# Side-chain replacements in a nanobody against a Sel1 repeat-containing protein

The target was a Sel1 repeat-containing protein from Lonepinella koalarum.

Target sequence: MLKKLLLVTMIGLSFSISIYANEIDDLMVKAEQGDEQALFDLALKYYHGDGVKQAYKQATYWYQQAAEQGVRN

Starting nanobody, numbered sequentially rather than by an antibody scheme: QVQLVESGGGLVQPGGSLRLSCAASGSNFRRIISGWYRQAPGKQRELVAHIFEDGGTNYADSVKGRFTISRDNAKNTVYLQMNSLKPEDTAVYYCNELSVPEGVSISDPKGRYNSWGQGTQVTVSS

Folding the sequences together gives this model.
């Protein structure tokens, strides 16, 4: 009886943590591959402190990568 | 669309000062991130400074303490005050801006405008 409730709770917590980590990790992978919108998204995550600790330095770094891709256009 | 026009470049002696302006045309945009970049002959374009919508700033190490980025929202203009200029500051200076129309989510990639100006020359020489 308690095993089923505990298992559901632990699975739910793991699922939530995995989804959150995957969002930032997915953005990081795409950004490192040069995906312009992922670079902007990651910059904004750092600017707002959304899923990462707020940091202007990190926001600047990722934004600079995105902004410089537009130079060729 | 937002269009950016730089001005204020020129020839100045070492130790001198210049103030660059970046005027944004267009109305009803939120200016999320604005910045100055520079490109010297034969070199890659490099960041000089950023200013964020909330007023936060970040500077390249090479200009800290000498350059100040600021913004006048009433004039839709971003400034770069450059003091204690050195010959290695010689470059074309470009302003850049990430903007979003008012009422459009910044999360919508189609609402994001990455705009560049055409550049203004700064030459530091005796």
């Amino acid at each position: 009886m308690l095993k089923k409730l505990l298992l559901v709770t632990m699975i739910g917590l793991s699922f939530s943590i995995s989804i959150y980590a995957n969002e930032i990790d997915d953005l990081m992978v795409k950004a490192e591959q040069g995906d312009e919108q992922a670079l902007f998204d990651l910059a904004l995550k750092y600017y707002h402190g959304d899923g990462v600790k707020q940091a202007y330095k990190q926001a600047t770094y990722w934004y600079q990568q995105a902004a410089e891709q537009g130079v060729r256009n | 669309q937002v269009q950016l026009v730089e001005s204020g470049g020129g020839l100045v002696q070492p130790g001198g000062s210049l103030r660059l302006s970046c005027a944004a045309s267009g109305s009803n945009f939120r200016r999320i991130i604005s910045g100055w970049y520079r490109q010297a002959p034969g070199k890659q374009r490099e960041l000089v400074a950023h200013i964020f919508e909330d007023g936060g700033t970040n500077y390249a190490d090479s200009v800290k303490g000498r350059f100040t980025i600021s913004r006048d929202n009433a004039k839709n203009t971003v400034y770069l005050q450059m003091n204690s200029l050195k010959p290695e500051d010689t470059a074309v200076y470009y302003c850049n801006e990430l903007s979003v129309p008012e009422g459009v989510s910044i999360s919508d990639p189609k609402g994001r405008y990455n705009s560049w100006g055409q550049g203004t020359q700064v030459t530091v020489s005796s």

Every structure and binding outcome described here was predicted by computation, and none was measured.

## R112E

The starting nanobody served as the first reference. Its CDR3 residue R112 formed a salt bridge with target D41, hydrogen-bonded to Q37 and lay against F40. Replacing it with glutamate was predicted to weaken binding greatly, and the candidate was dropped. No reliable complex emerged, but the charge reversal probably set one carboxylate against another at target D41.

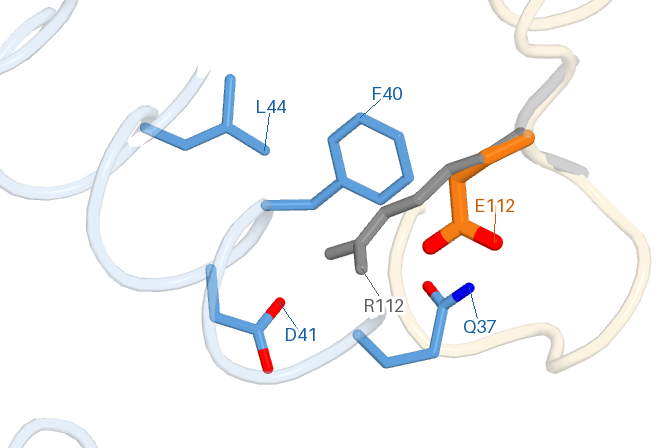
R112E overlaid on the reference pose near target Q37, F40, D41 and L44, with the old side chain gray, the new one orange and target residues blue. These views use one predicted model apiece and draw its polar contacts as dashes; a bond that most other predictions lack is treated as absent in the text.

## F52E

In CDR2, F52 rested against target Y47, Y56 and A59. With glutamate there, computed binding fell sharply, so phenylalanine stayed. The candidate's placement was uncertain. A charged group was presumably a poor substitute for a ring among two tyrosines and an alanine.

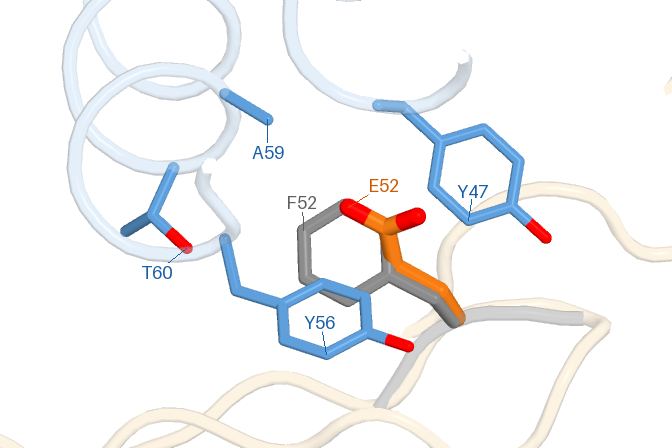
F52E overlaid on the reference pose, with target Y47, Y56, A59 and T60.

## I33Y

This replacement put tyrosine at CDR1 position 33, where isoleucine touched target Y63. The candidate was a poorer predicted binder and was set aside. It gave no dependable pose. Since nanobody H50, N96 and L98 also gathered around target Y63, the larger ring may have lacked room.

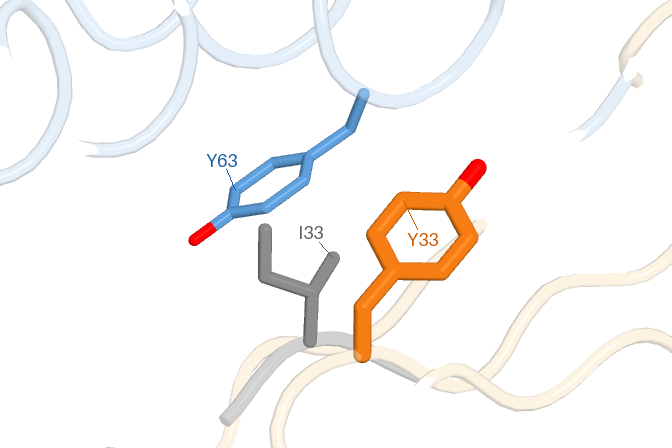
I33Y beside target Y63.

## N114T

N114 in CDR3 touched target F40 and hydrogen-bonded to the backbone of A67. The threonine candidate was superior by the score and became the reference.

T114 lost that hydrogen bond and only grazed target F40 and Y63. Elsewhere, nanobody L47 gained contact with target T60 and nanobody R112 with target L44, while nanobody Y37 lost target E68. These shifts did not clearly explain the gain, though a less polar side chain may have suited the largely nonpolar surroundings.

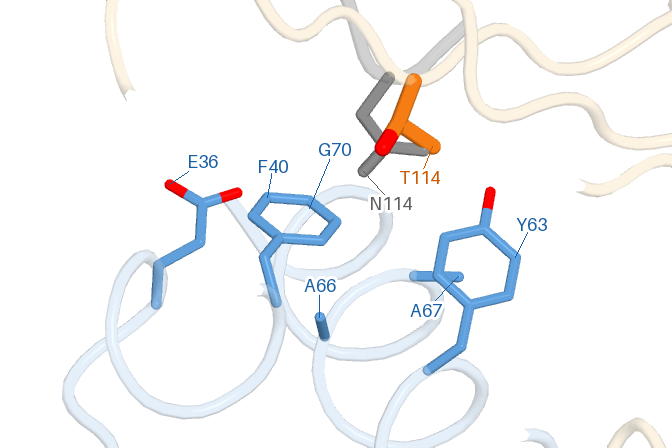
N114T with target F40, Y63, A66 and A67.

## E53D

CDR2 residue E53, which only brushed target Y47, was shortened to aspartate. Computed binding dropped steeply, and the reference kept E53. No trustworthy pose was found, and so faint an original contact could not account for the loss. One possibility was a disturbance of the loop carrying nanobody F52 and D54.

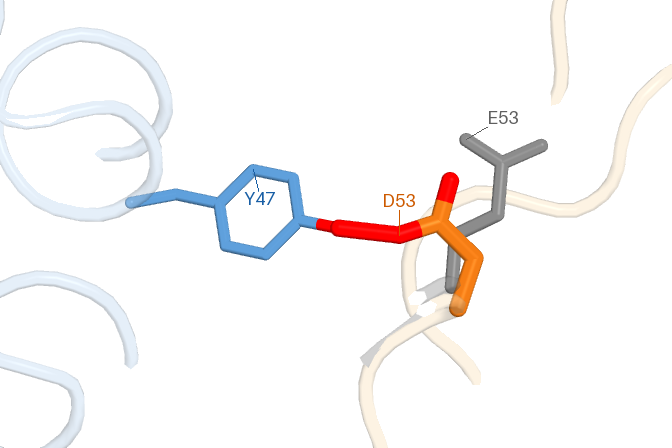
E53D next to target Y47.

## I33L, T57R, N58M and P109I

Four replacements came together. I33 in CDR1 touched target Y63, T57 in CDR2 skimmed target Y56, its neighbor N58 met target T60, and P109 in CDR3 lay against target Q37.

The combination was far inferior by the score and was discarded. It could not be placed reliably on the target, and with all three loops altered, no single replacement could be blamed.

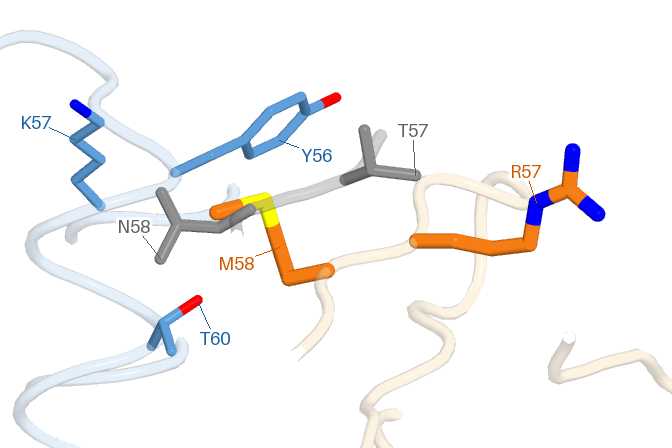
N58M and T57R with target Y56, K57 and T60.

## L98F

L98 in CDR3 contacted target F40 and Y63, and its backbone hydrogen-bonded to Y63. Phenylalanine at this position was predicted to strengthen binding, and the candidate took over as the reference, carrying T114 with it.

F98 preserved all those interactions and also reached target L44. Nanobody R112 meanwhile traded its contact with target L44 for one with F40. The larger ring probably filled this hydrophobic patch more completely than leucine had.

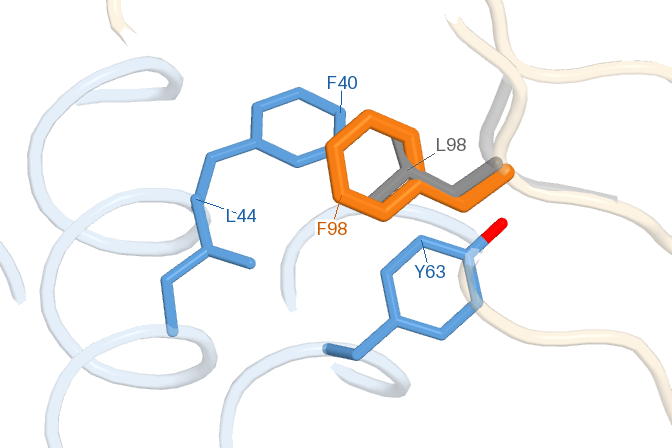
L98F with target F40, L44 and Y63.

## F52E, D54T, N58R and N96F

Three of these replacements fell in CDR2. There F52 touched target Y47, Y56 and A59, D54 lay against and hydrogen-bonded to both tyrosines, and N58 now met target Y56, K57 and T60. In CDR3, N96 contacted target Y63 and hydrogen-bonded to it.

This candidate was a much poorer predicted binder and was not kept. Its pose was unresolved. F52E had already been very damaging alone and might have sufficed here, so little could be learned about the other three.

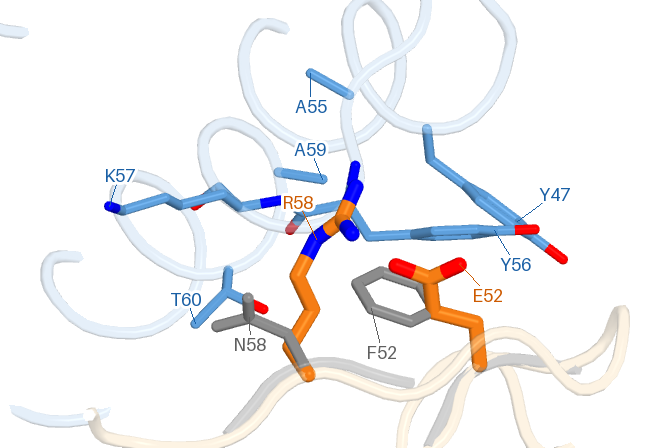
N58R and F52E overlaid on the reference pose, with target Y47, Y56, K57, A59 and T60.

## R112I

Isoleucine took the place of nanobody R112, which still engaged target Q37, F40 and D41. Computed binding went far down, leaving the reference unchanged. No credible complex was obtained. Isoleucine could offer neither a salt bridge nor a side-chain hydrogen bond, which suggested that the earlier glutamate result reflected the loss of arginine as well as any repulsion.

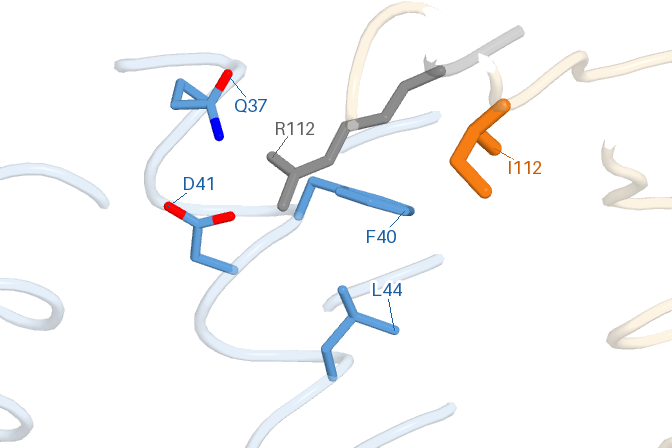
R112I with target Q37, F40, D41 and L44.

## T114S

In the reference, nanobody T114 had come to rest against target A67. Serine, which lacks threonine's methyl group, was predicted to weaken binding substantially and was rejected.

S114 touched target F40 instead and hydrogen-bonded to Y63, while nanobody N58 lost contact with target K57. The contacts did not readily explain so large a drop. As with asparagine, however, a hydrogen bond here seemed to be worth less than some nonpolar bulk.

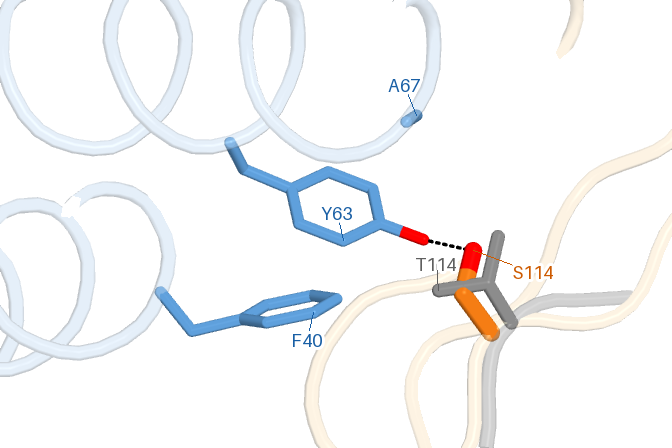
T114S with target F40, Y63 and A67.

## T114M

The same threonine, next to target A67, was replaced with methionine. Computed binding was about unchanged, so the reference retained T114.

M114 spread across target F40, Y63, A66 and A67. In the nanobody framework, Y37 moved from target Q64 to A67, and L47 from target T60 to Q64. The result fitted a preference for nonpolar character at position 114, although the wider contact brought no net benefit, perhaps because a flexible side chain is costly to immobilize.

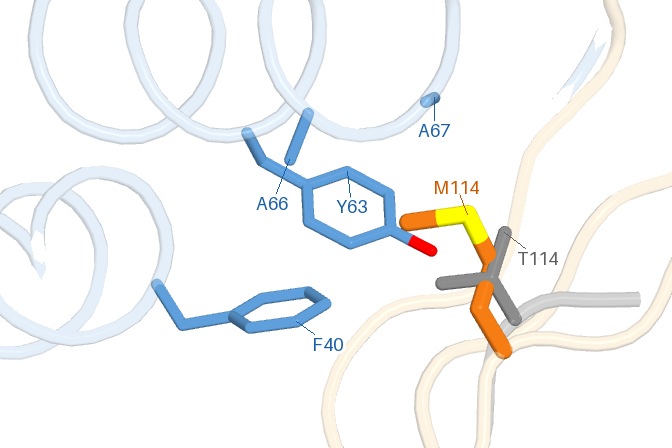
T114M with target F40, Y63, A66 and A67.

## R112H

Here histidine replaced nanobody R112, the partner of target Q37, F40 and D41. The candidate proved far inferior by the score, and arginine remained. The prediction settled on no convincing pose. Histidine is shorter and mostly uncharged at neutral pH, so all three replacements at this position pointed to a need for arginine's reach and positive charge.

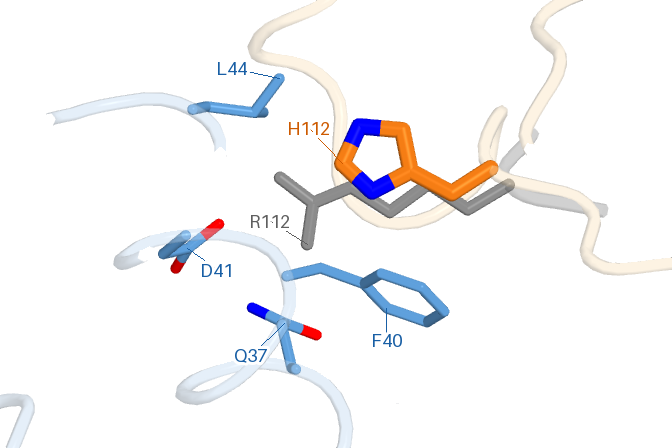
R112H with target Q37, F40, D41 and L44.

## F52M

Methionine was tried in place of nanobody F52, which sat against target Y47, Y56 and A59. The result was a far poorer predicted binder, and it was not carried forward. Its position on the target was again uncertain. Taken with the glutamate result, this suggested that hydrophobicity alone was insufficient and that the site favored a flat, rigid aromatic ring.

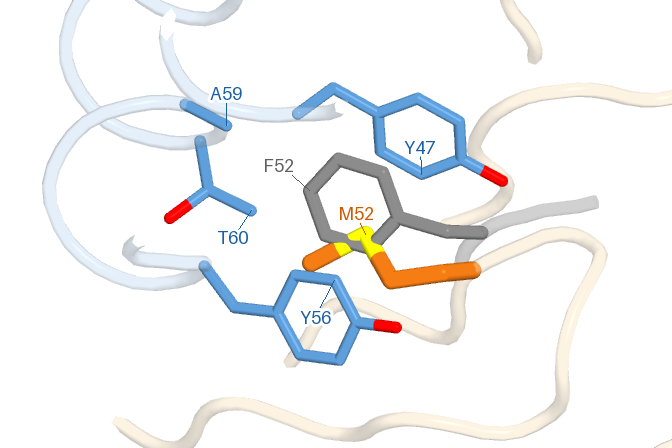
F52M with target Y47, Y56, A59 and T60.

## N28T, N58Y, S107T and Y113H

Of these four nanobody positions, only N58 in CDR2 consistently touched the target, at Y56, K57 and T60. N28 lay in CDR1, and S107 and Y113 in CDR3. With all four replaced, computed binding went up, and the candidate became the reference.

Y58 contacted target K57 and T60 but not Y56, and the other three positions still made no lasting contact. The tyrosine ring may have offered a broader surface to the hydrocarbon portion of target K57. However, no candidate isolated N58Y, and the other replacements could have acted through loop shape, so the gain belonged to the set.

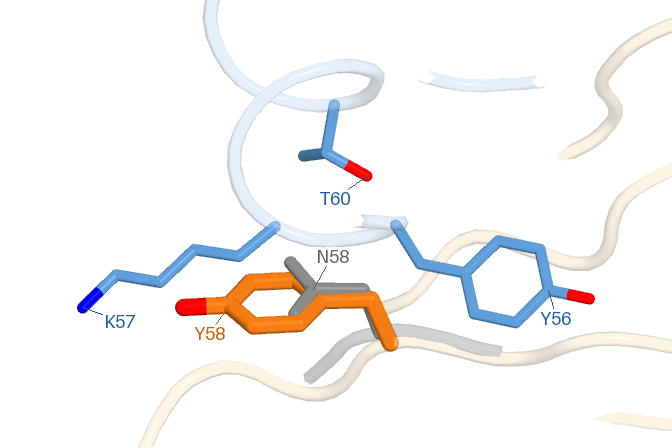
N58Y with target Y56, K57 and T60.

## D54I

D54 in CDR2 lay against target Y47 and Y56, hydrogen-bonding to Y47 through its backbone and to Y56 through its side chain. Isoleucine was predicted to weaken binding severely, and the reference stood.

I54 kept only a contact with target Y47. Nanobody I32 and F52 gained contacts with target Y47 and T60, respectively, and the backbone of nanobody G55 bonded to target Y56. Farther away, nanobody L47 lost target T60, and nanobody W116 lost its hydrogen bond to the backbone of target A67. The new contacts apparently could not replace the polar anchoring that aspartate had supplied.

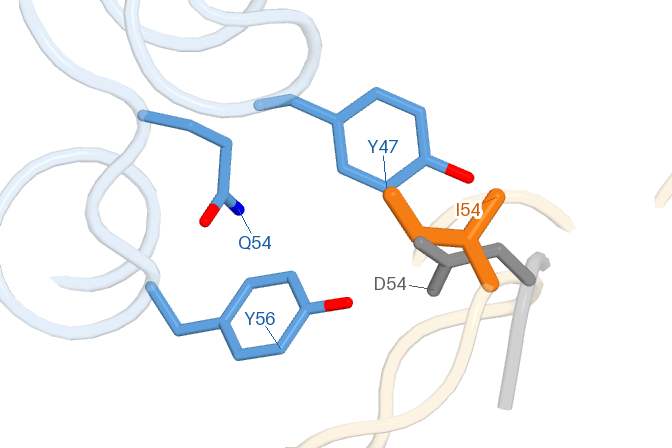
D54I with target Y47, Q54 and Y56.

## F98V

Nanobody F98 covered target F40, L44 and Y63, with a backbone hydrogen bond to Y63. On replacement with valine, computed binding declined sharply, so phenylalanine was kept. No well-defined complex resulted. Valine was probably too short to span the patch, consistent with the earlier advantage of phenylalanine over leucine.

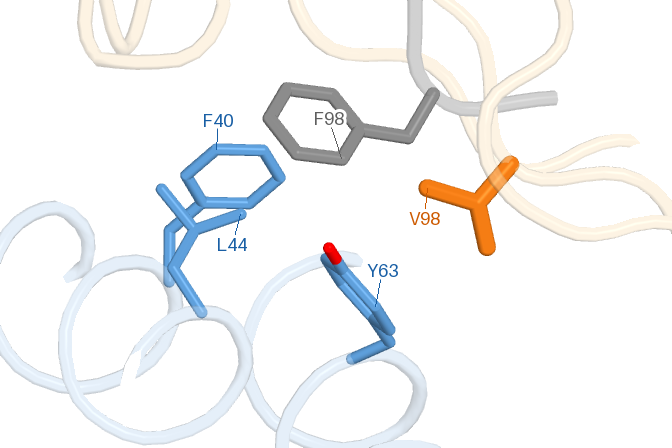
F98V with target F40, L44 and Y63.

## The resulting nanobody

The best design overall carried N28T, N58Y, L98F, S107T, Y113H and N114T. It was a far better predicted binder than the starting nanobody, and its interface was modelled with confidence.

Final sequence: QVQLVESGGGLVQPGGSLRLSCAASGSTFRRIISGWYRQAPGKQRELVAHIFEDGGTYYADSVKGRFTISRDNAKNTVYLQMNSLKPEDTAVYYCNEFSVPEGVSITDPKGRHTSWGQGTQVTVSS

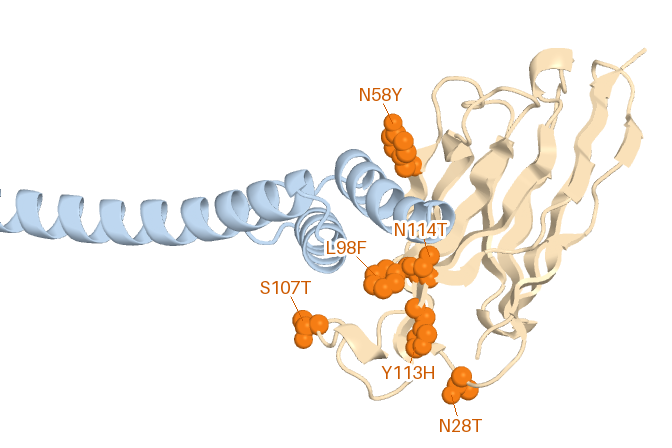
The whole final complex, with the target pale blue, the nanobody pale orange and the side chains that differ from the start as orange spheres.

## What this target wants from a binder

The predictions favored aromatic rings at two sites on the target's helices: nanobody F52 against target Y47, Y56 and A59, and nanobody F98 against target F40, L44 and Y63. They also favored two charged anchors, nanobody R112 for target D41 and Q37, and nanobody D54 for target Y47 and Y56. Position 114, beside target A67, did best with some nonpolar character, from threonine or methionine. Nanobody Y58, against target K57 and T60, was supported only as part of a group.

Nanobody H50, N96 and W116 hydrogen-bonded to target T60, Y63 and the A67 backbone, respectively, but none was varied alone, so their importance remained untested.

The predictions argued against removing either ring or either anchor, enlarging I33 to tyrosine, or trimming T114 to serine. They also disfavored shortening E53, a reminder that a conservative replacement at the edge of an interface can still be costly.